# Mutating a minibinder against an Agenet domain-containing protein

The target was an Agenet domain-containing protein from Myrtoideae.

Target sequence: MRFLPGQEVEIASKEEGLIGSYYVATIVKYIQNEFYLVQYKELLREDESGPLTEVIRGEDIRPTPPAKSLPTAAGFAMLDRVDALYNDGWWTGRITGKEGSTYIVHFENSGERLAFLDSDLRMHLEWINSNWIATTRRRTLLPQKQNID

Starting minibinder: MDFEAILEDVRRRLARMDAGDSQARRRLLQEFARRMEEIFSGPLSPEQQERLEDALDRVLELVREFKRRHGLELFAAIFRRIIRRYRRRLRAQQ

A model of the two together, with the target as the first chain:
Amino acid sequence: MRFLPGQEVEIASKEEGLIGSYYVATIVKYIQNEFYLVQYKELLREDESGPLTEVIRGEDIRPTPPAKSLPTAAGFAMLDRVDALYNDGWWTGRITGKEGSTYIVHFENSGERLAFLDSDLRMHLEWINSNWIATTRRRTLLPQKQNID
Amino acid sequence: MDFEAILEDVRRRLARMDAGDSQARRRLLQEFARRMEEIFSGPLSPEQQERLEDALDRVLELVREFKRRHGLELFAAIFRRIIRRYRRRLRAQQ
Repeated sequence: MRFLPGQEVEIASKEEGLIGSYYVATIVKYIQNEFYLVQYKELLREDESGPLTEVIRGEDIRPTPPAKSLPTAAGFAMLDRVDALYNDGWWTGRITGKEGSTYIVHFENSGERLAFLDSDLRMHLEWINSNWIATTRRRTLLPQKQNID
Repeated sequence: MDFEAILEDVRRRLARMDAGDSQARRRLLQEFARRMEEIFSGPLSPEQQERLEDALDRVLELVREFKRRHGLELFAAIFRRIIRRYRRRLRAQQ
């Protein structure tokens, strides 16, 4: 699949150590060998002279997620995998609480629990082989007492 | 409100990090942002505001040094964005 100039995309941060985060960018141009020049929406160059640009391999680029990822009137359920809008990027975590329209999201990698409005959340979807795949809700593993031996 | 402890923690963690410590970078970003939110949840005296602004500038310098050493452009850009957001919030309180 080729991305087109001007297309809004999301960058998966694998090499930068930010697994489970997505940052919005626009395709500037195709270069070659599945590499693209992208321009980030919210991130700036070090000297702040303009938007950060990077050369990124296409396998680290995905399209904008479909509208079905957006919150509905039914909201989110406990343990749903969600992306939270956090520090101008989408960070994957799980719903572990709710109070009104505010959800508590737990981020496994850091152990942090933070509150988000439903408007700052979306269902987490995976982009695999040019398809959006919903992640199966993880079963809640309650401590199980089992006879050992 | 121990801004120097936050600065020293960032310095220590960045100094220990290498390019293969991807999860450590994510944890640092999230924990830094959480600590900043905790600080901004309460009132800050004018003296505390000045010390926090200085601490944020020094953290920015640490991020720039880290980027020069390791190149990790996206991580550095995200960290700078977080720092700039809180500097902006701090100045809006003045």

All structures and binding effects described here were predicted by computation, and none was measured.

## Variant 1: L74D

L74D was predicted to be deleterious relative to the starting design, which remained the reference. In binder helix 4, L74 had packed against target E16 and Y40 and made a backbone hydrogen bond to E16. The variant could not be placed reliably on the target. Aspartate probably failed because it removed nonpolar surface and put a negative charge beside a glutamate.

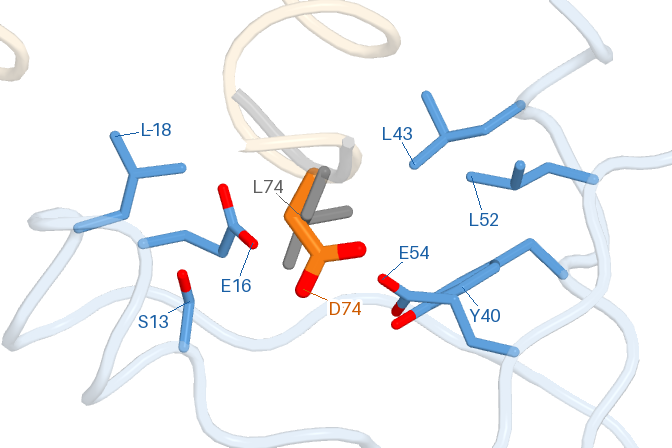
L74D laid onto the earlier design's pose, with the old side chain in gray, the new one in orange, and target residues including E16, L18 and Y40 in blue. In every panel, a dashed line is a polar contact in that particular model; some don't hold up in repeat predictions, and the text doesn't count them.

## Variant 2: L29A

L29A gave a predicted loss and was dropped. L29, in binder helix 2, had rested against target W91, and with alanine no dependable binding mode emerged. A methyl group was presumably too short to cover the indole ring.

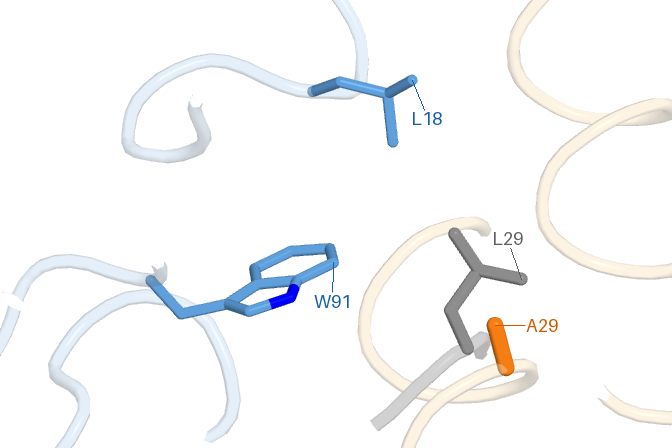
L29A with target L18 and W91.

## Variant 3: A77S

A77S was expected to reduce affinity and was not kept. A77 in binder helix 4 had packed against target L43, whereas the serine variant's placement was uncertain. Even a small hydroxyl may have been costly to bury against leucine.

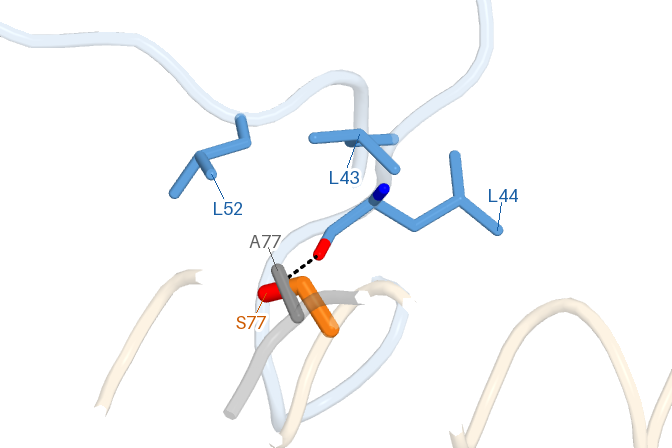
A77S with target L43, L44 and L52.

## Variant 4: R85I

R85I was predicted to be neutral, so the reference stood. The arginine in binder helix 4 had formed a salt bridge with target D88, while isoleucine only grazed N87 and D88. That salt bridge appeared dispensable.

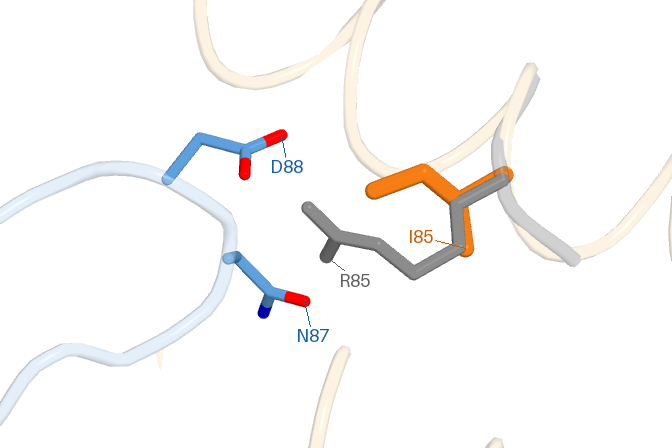
R85I beside target N87 and D88.

## Variant 5: R34Y

R34Y left predicted affinity about the same and was not adopted. In binder helix 2, arginine's packing and salt bridge with target E112 gave way to tyrosine packing on target L114. The new nonpolar contact may have offset the lost charge pair, although other contacts also shifted.

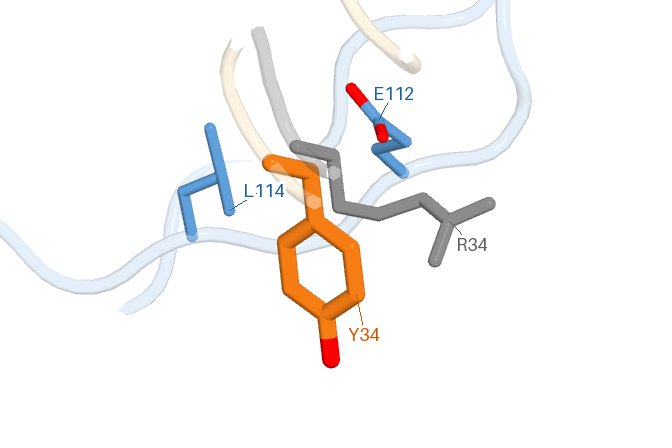
R34Y with target E112 and L114.

## Variant 6: S22G

S22G was predicted to be beneficial and became the reference. Serine in binder helix 2 had packed against target G17, but glycine hardly reached E16 or G17. Binder L74 and F75 gained backbone hydrogen bonds to target E15, while binder L29 and Q30 lost their packing on target W91. Removing the side chain may have let the binder settle differently against the loop around target G17.

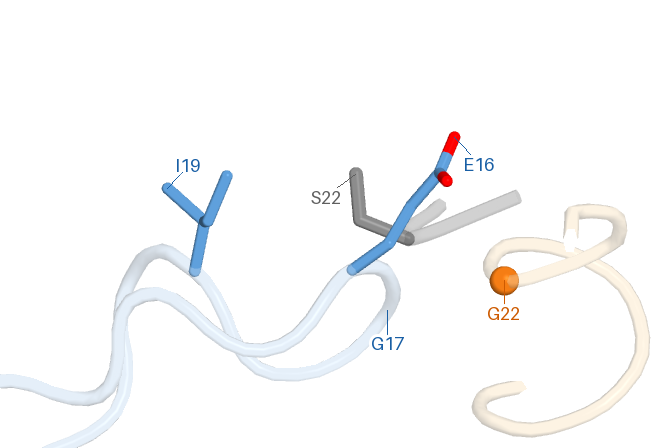
S22G near target E16, G17 and I19.

## Variant 7: E73L

E73L produced no clear predicted change and was set aside. Leucine in binder helix 4 kept glutamate's contact with target L52, adding packing on E54 and a backbone hydrogen bond to E15. The contacts did not explain why these additions brought no benefit.

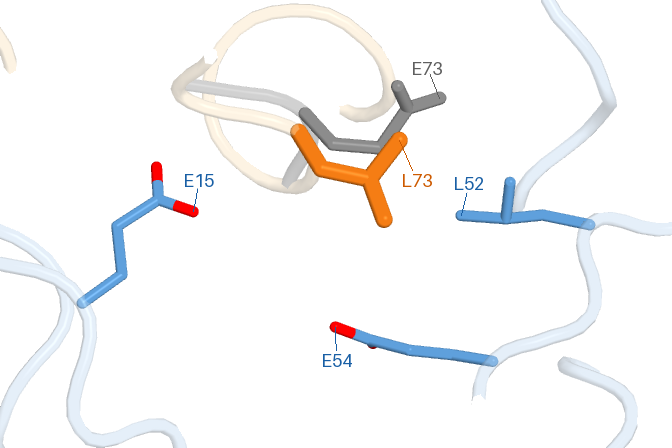
E73L with target E15, L52 and E54.

## Variant 8: R26Q

Predicted affinity increased with R26Q, which was carried forward. In binder helix 2, arginine had hydrogen-bonded to the backbone of target I19 and packed on W91, N109 and S110. Glutamine packed on target G17 instead, and binder Q30 shifted from target Y86 to W91 and F107. The shorter, neutral side chain may have left its neighbor more room at this aromatic patch.

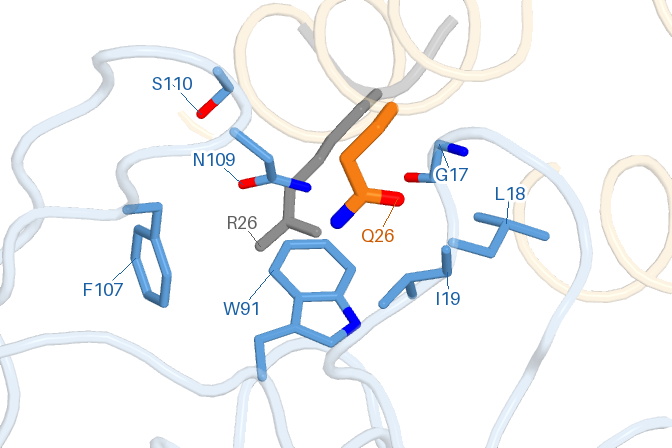
R26Q with target G17, I19, W91, N109 and S110.

## Variant 9: E37Q

E37Q was predicted to be deleterious and was discarded. Both side chains, in binder helix 2, only brushed target Y86, and glutamine also brushed L114. The mutation removed a negative charge, but such marginal contacts did not account for the result.

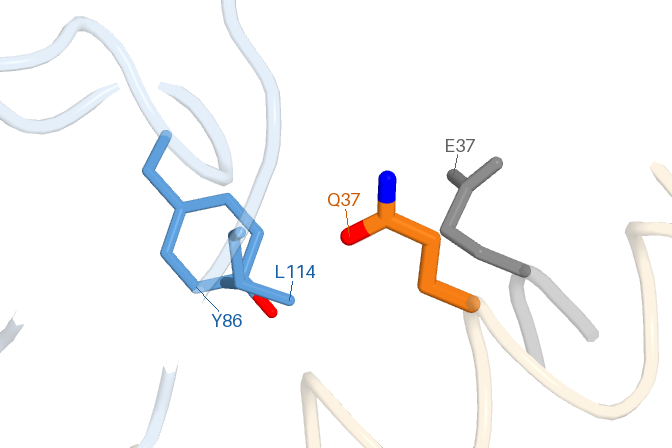
E37Q near target Y86 and L114.

## Variant 10: Q30K

Q30K brought a predicted loss, leaving the reference unchanged. Glutamine in binder helix 2 had packed on target W91, F107 and S110 and hydrogen-bonded to S110. Lysine kept F107 and reached Y86 and E112, but gave up W91 and S110. A charged group probably suited this largely aromatic site poorly, even with a glutamate nearby.

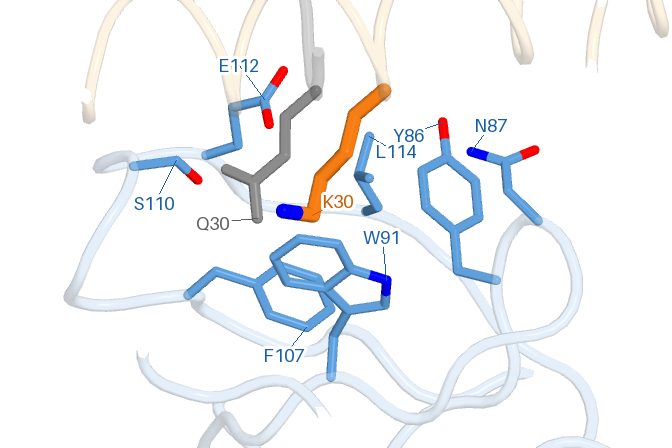
Q30K among target Y86, W91, F107, S110 and E112.

## Variant 11: R85L

R85L was expected to enhance affinity and entered the reference. By this stage binder R85 had no salt bridge and only skimmed target N87, whereas leucine packed against it. Binder E37 also gained contact with target L114, and binder Y86 with the target's own Y86. Since isoleucine had been neutral earlier, leucine's shape or the changed background probably mattered more than hydrophobicity alone.

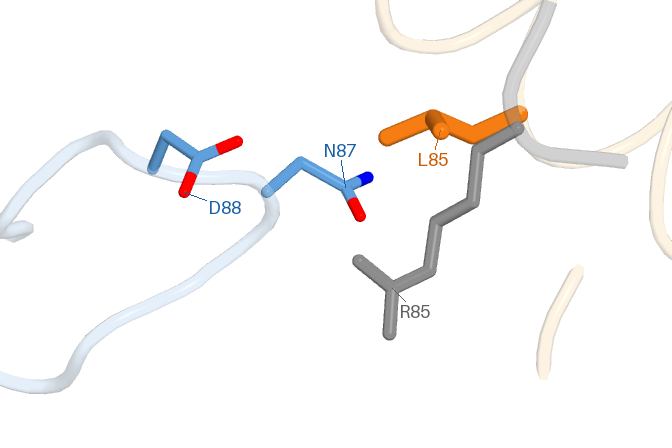
R85L beside target N87 and D88.

## Variant 12: L85K

Predicted affinity decreased with L85K, so leucine stayed. Lysine replaced the packing on target N87 with a hydrogen bond, and binder Q23 and R27 lost their hydrogen bonds to target N109. A polar bond from a flexible side chain competes with water, and here it apparently did not repay those losses.

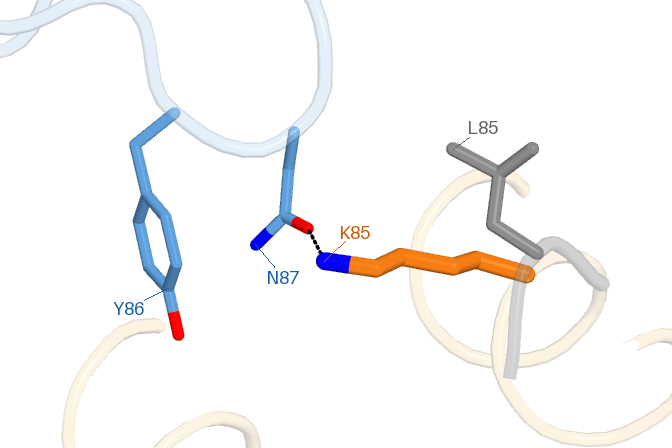
L85K with target Y86 and N87.

## Variant 13: L29I

L29I was expected to reduce affinity and was rejected. Binder L29 had regained its packing on target W91 in this reference, and isoleucine made the same contact, so the cause was not evident. Branching close to the backbone may have fitted the ring or the helix less well.

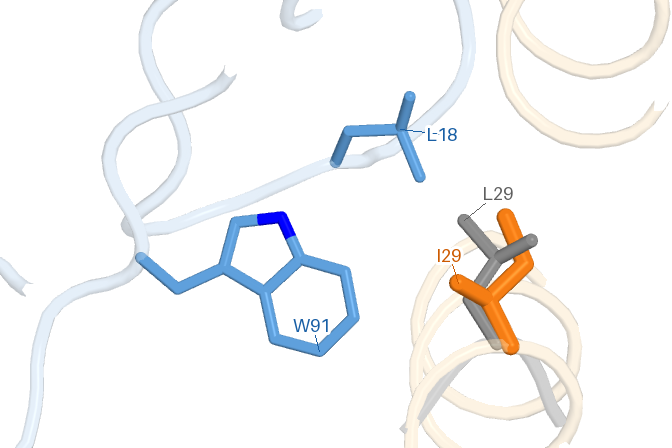
L29I with target L18 and W91.

## Variant 14: Q23Y+R81H

Q23Y+R81H gave a predicted gain, and both mutations were carried forward. In binder helix 2, tyrosine kept glutamine's backbone hydrogen bond to target N109 and added packing on I19 and N109. In helix 4, histidine kept arginine's packing on target E42 and L43, but exchanged salt bridges with E42 and D88 for a hydrogen bond to D88. The broad tyrosine ring, the more compact histidine, or both could have helped, as neither was tested alone.

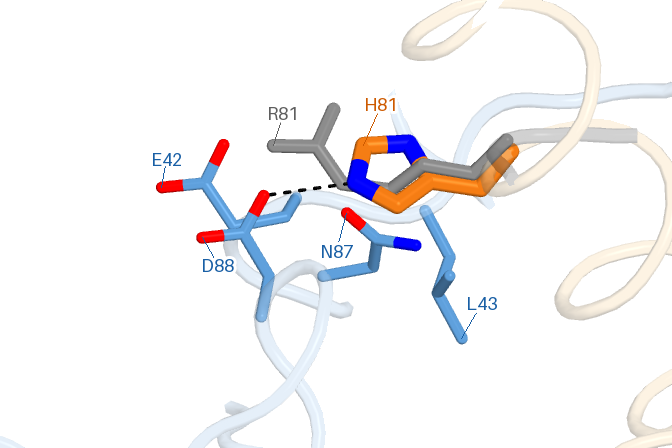
R81H with target E42, L43, N87 and D88.

## Variant 15: R27L

R27L was predicted to be deleterious and was not retained. Arginine in binder helix 2 had hydrogen-bonded to target N109 and packed on N109 and S110. Leucine lay against target S110 and E112 instead, and binder Y23 lost its contact with target I19 and its hydrogen bond to N109. This polar loop seemed to prefer a long, polar partner.

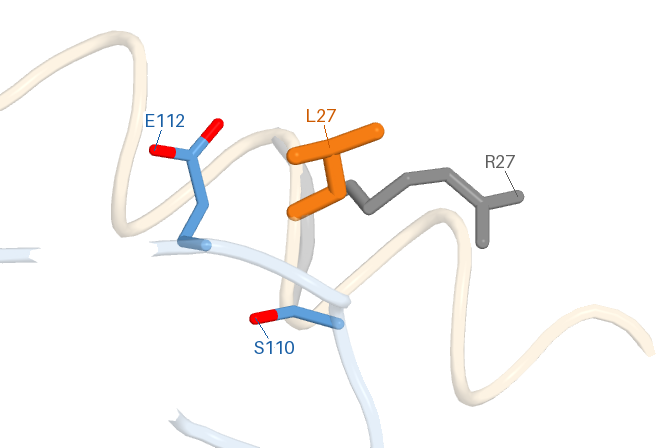
R27L with target S110 and E112, the old binder laid onto the new pose.

## Variant 16: A77M

A77M caused a large predicted loss, and alanine stayed. In this reference, binder A77 sat in light contact with target L43, L44 and L52. Methionine packed on target E46 and L52, while binder E73 lost its packing on L52 and binder R84 lost its packing on target L44. The longer side chain probably crowded its neighbors. Together with A77S, this suggested a need for something both small and nonpolar.

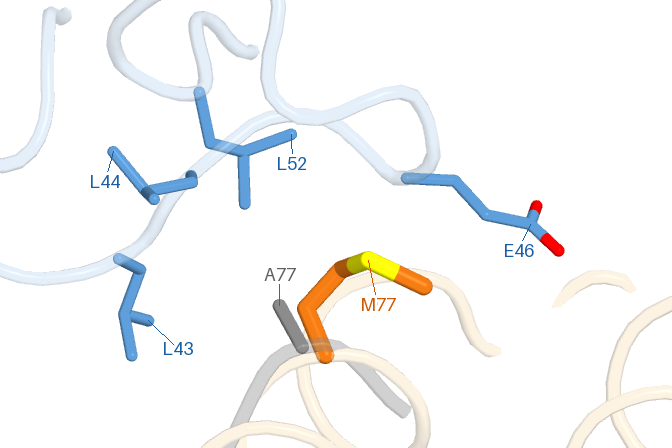
A77M with target L43, L44, E46 and L52.

## Variant 17: A33M

A33M was predicted to be neutral and was not adopted. Alanine in binder helix 2 had packed on target Y86 and W91. Methionine kept both, reached N87 and made a backbone hydrogen bond to Y86. Unlike position 77, this site apparently had room for a larger residue, though it did not reward this one.

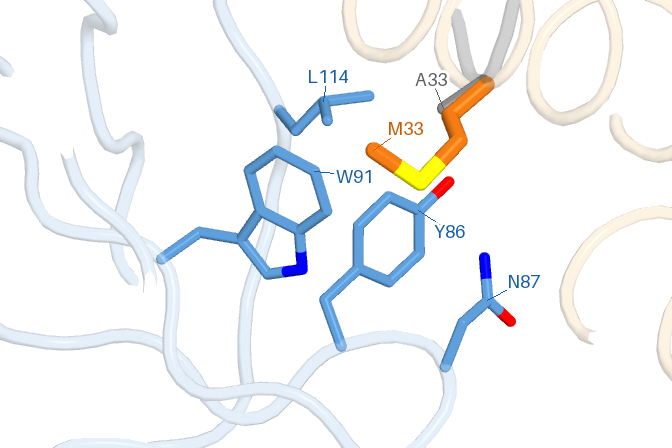
A33M with target Y86, N87, W91 and L114.

## Variant 18: Q30F

Q30F was predicted to be beneficial and became the reference. At binder position 30, phenylalanine gave up glutamine's hydrogen bond to target S110, kept the packing on W91, F107 and S110, and added Y86 and E112. Binder R25 also gained a salt bridge with target E15. An uncharged ring probably matched the aromatic patch, spanning Y86 and W91 together as lysine had not.

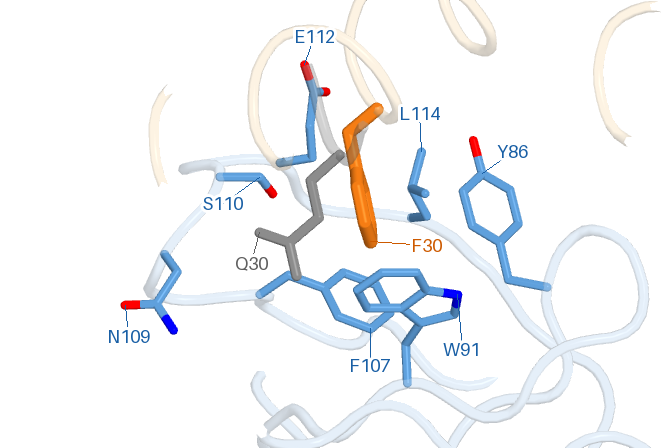
Q30F among target Y86, W91, F107, S110 and E112.

## The final design and what the target favors

The best design was variant 18, carrying S22G+Q23Y+R26Q+Q30F+R81H+R85L. It showed a large predicted gain over the starting design, and its interface was modelled with confidence.

Final sequence: MDFEAILEDVRRRLARMDAGDGYARQRLLFEFARRMEEIFSGPLSPEQQERLEDALDRVLELVREFKRRHGLELFAAIFRHIIRLYRRRLRAQQ

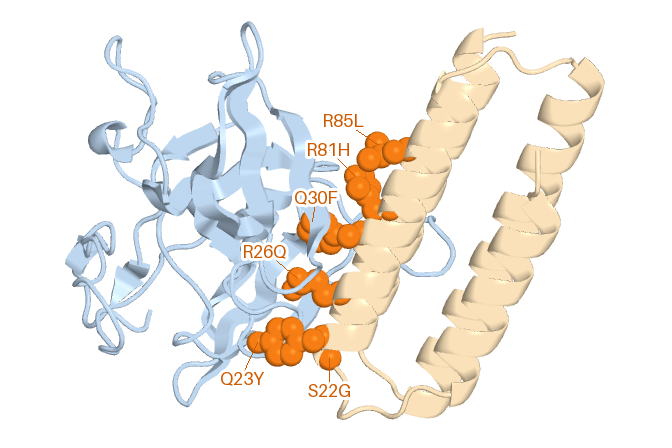
The whole final complex, with the target in pale blue, the binder in pale orange, and side chains that differ from the start as orange spheres.

The predictions favored an interface carried mainly by binder helices 2 and 4. On helix 2, they favored phenylalanine at position 30 against target Y86, W91 and F107, and leucine at 29 against W91. Beside the target loops around G17 and N109, they preferred glycine at binder position 22, neutral glutamine at 26 and arginine at 27. Tyrosine at 23 and histidine at 81, on helix 4, were favored as a pair.

Elsewhere on helix 4, the predictions favored nonpolar side chains of the appropriate size: leucine at 74 against target L18 and Y40, alanine at 77 against target L43, and leucine at 85 against target N87. Binder I78 packed on target L18, Y23 and L43, and binder K67 and R84 formed salt bridges with target E46 and E48, respectively, but these positions were never varied.

The predictions argued against introducing charge at binder positions 30 and 74, lysine at 85, a polar or bulky residue at 77, a shorter or beta-branched one at 29, leucine at 27 and glutamine at 37. New contacts at 33, 34 and 73 brought no predicted gain, so touching more of the target was not enough in itself.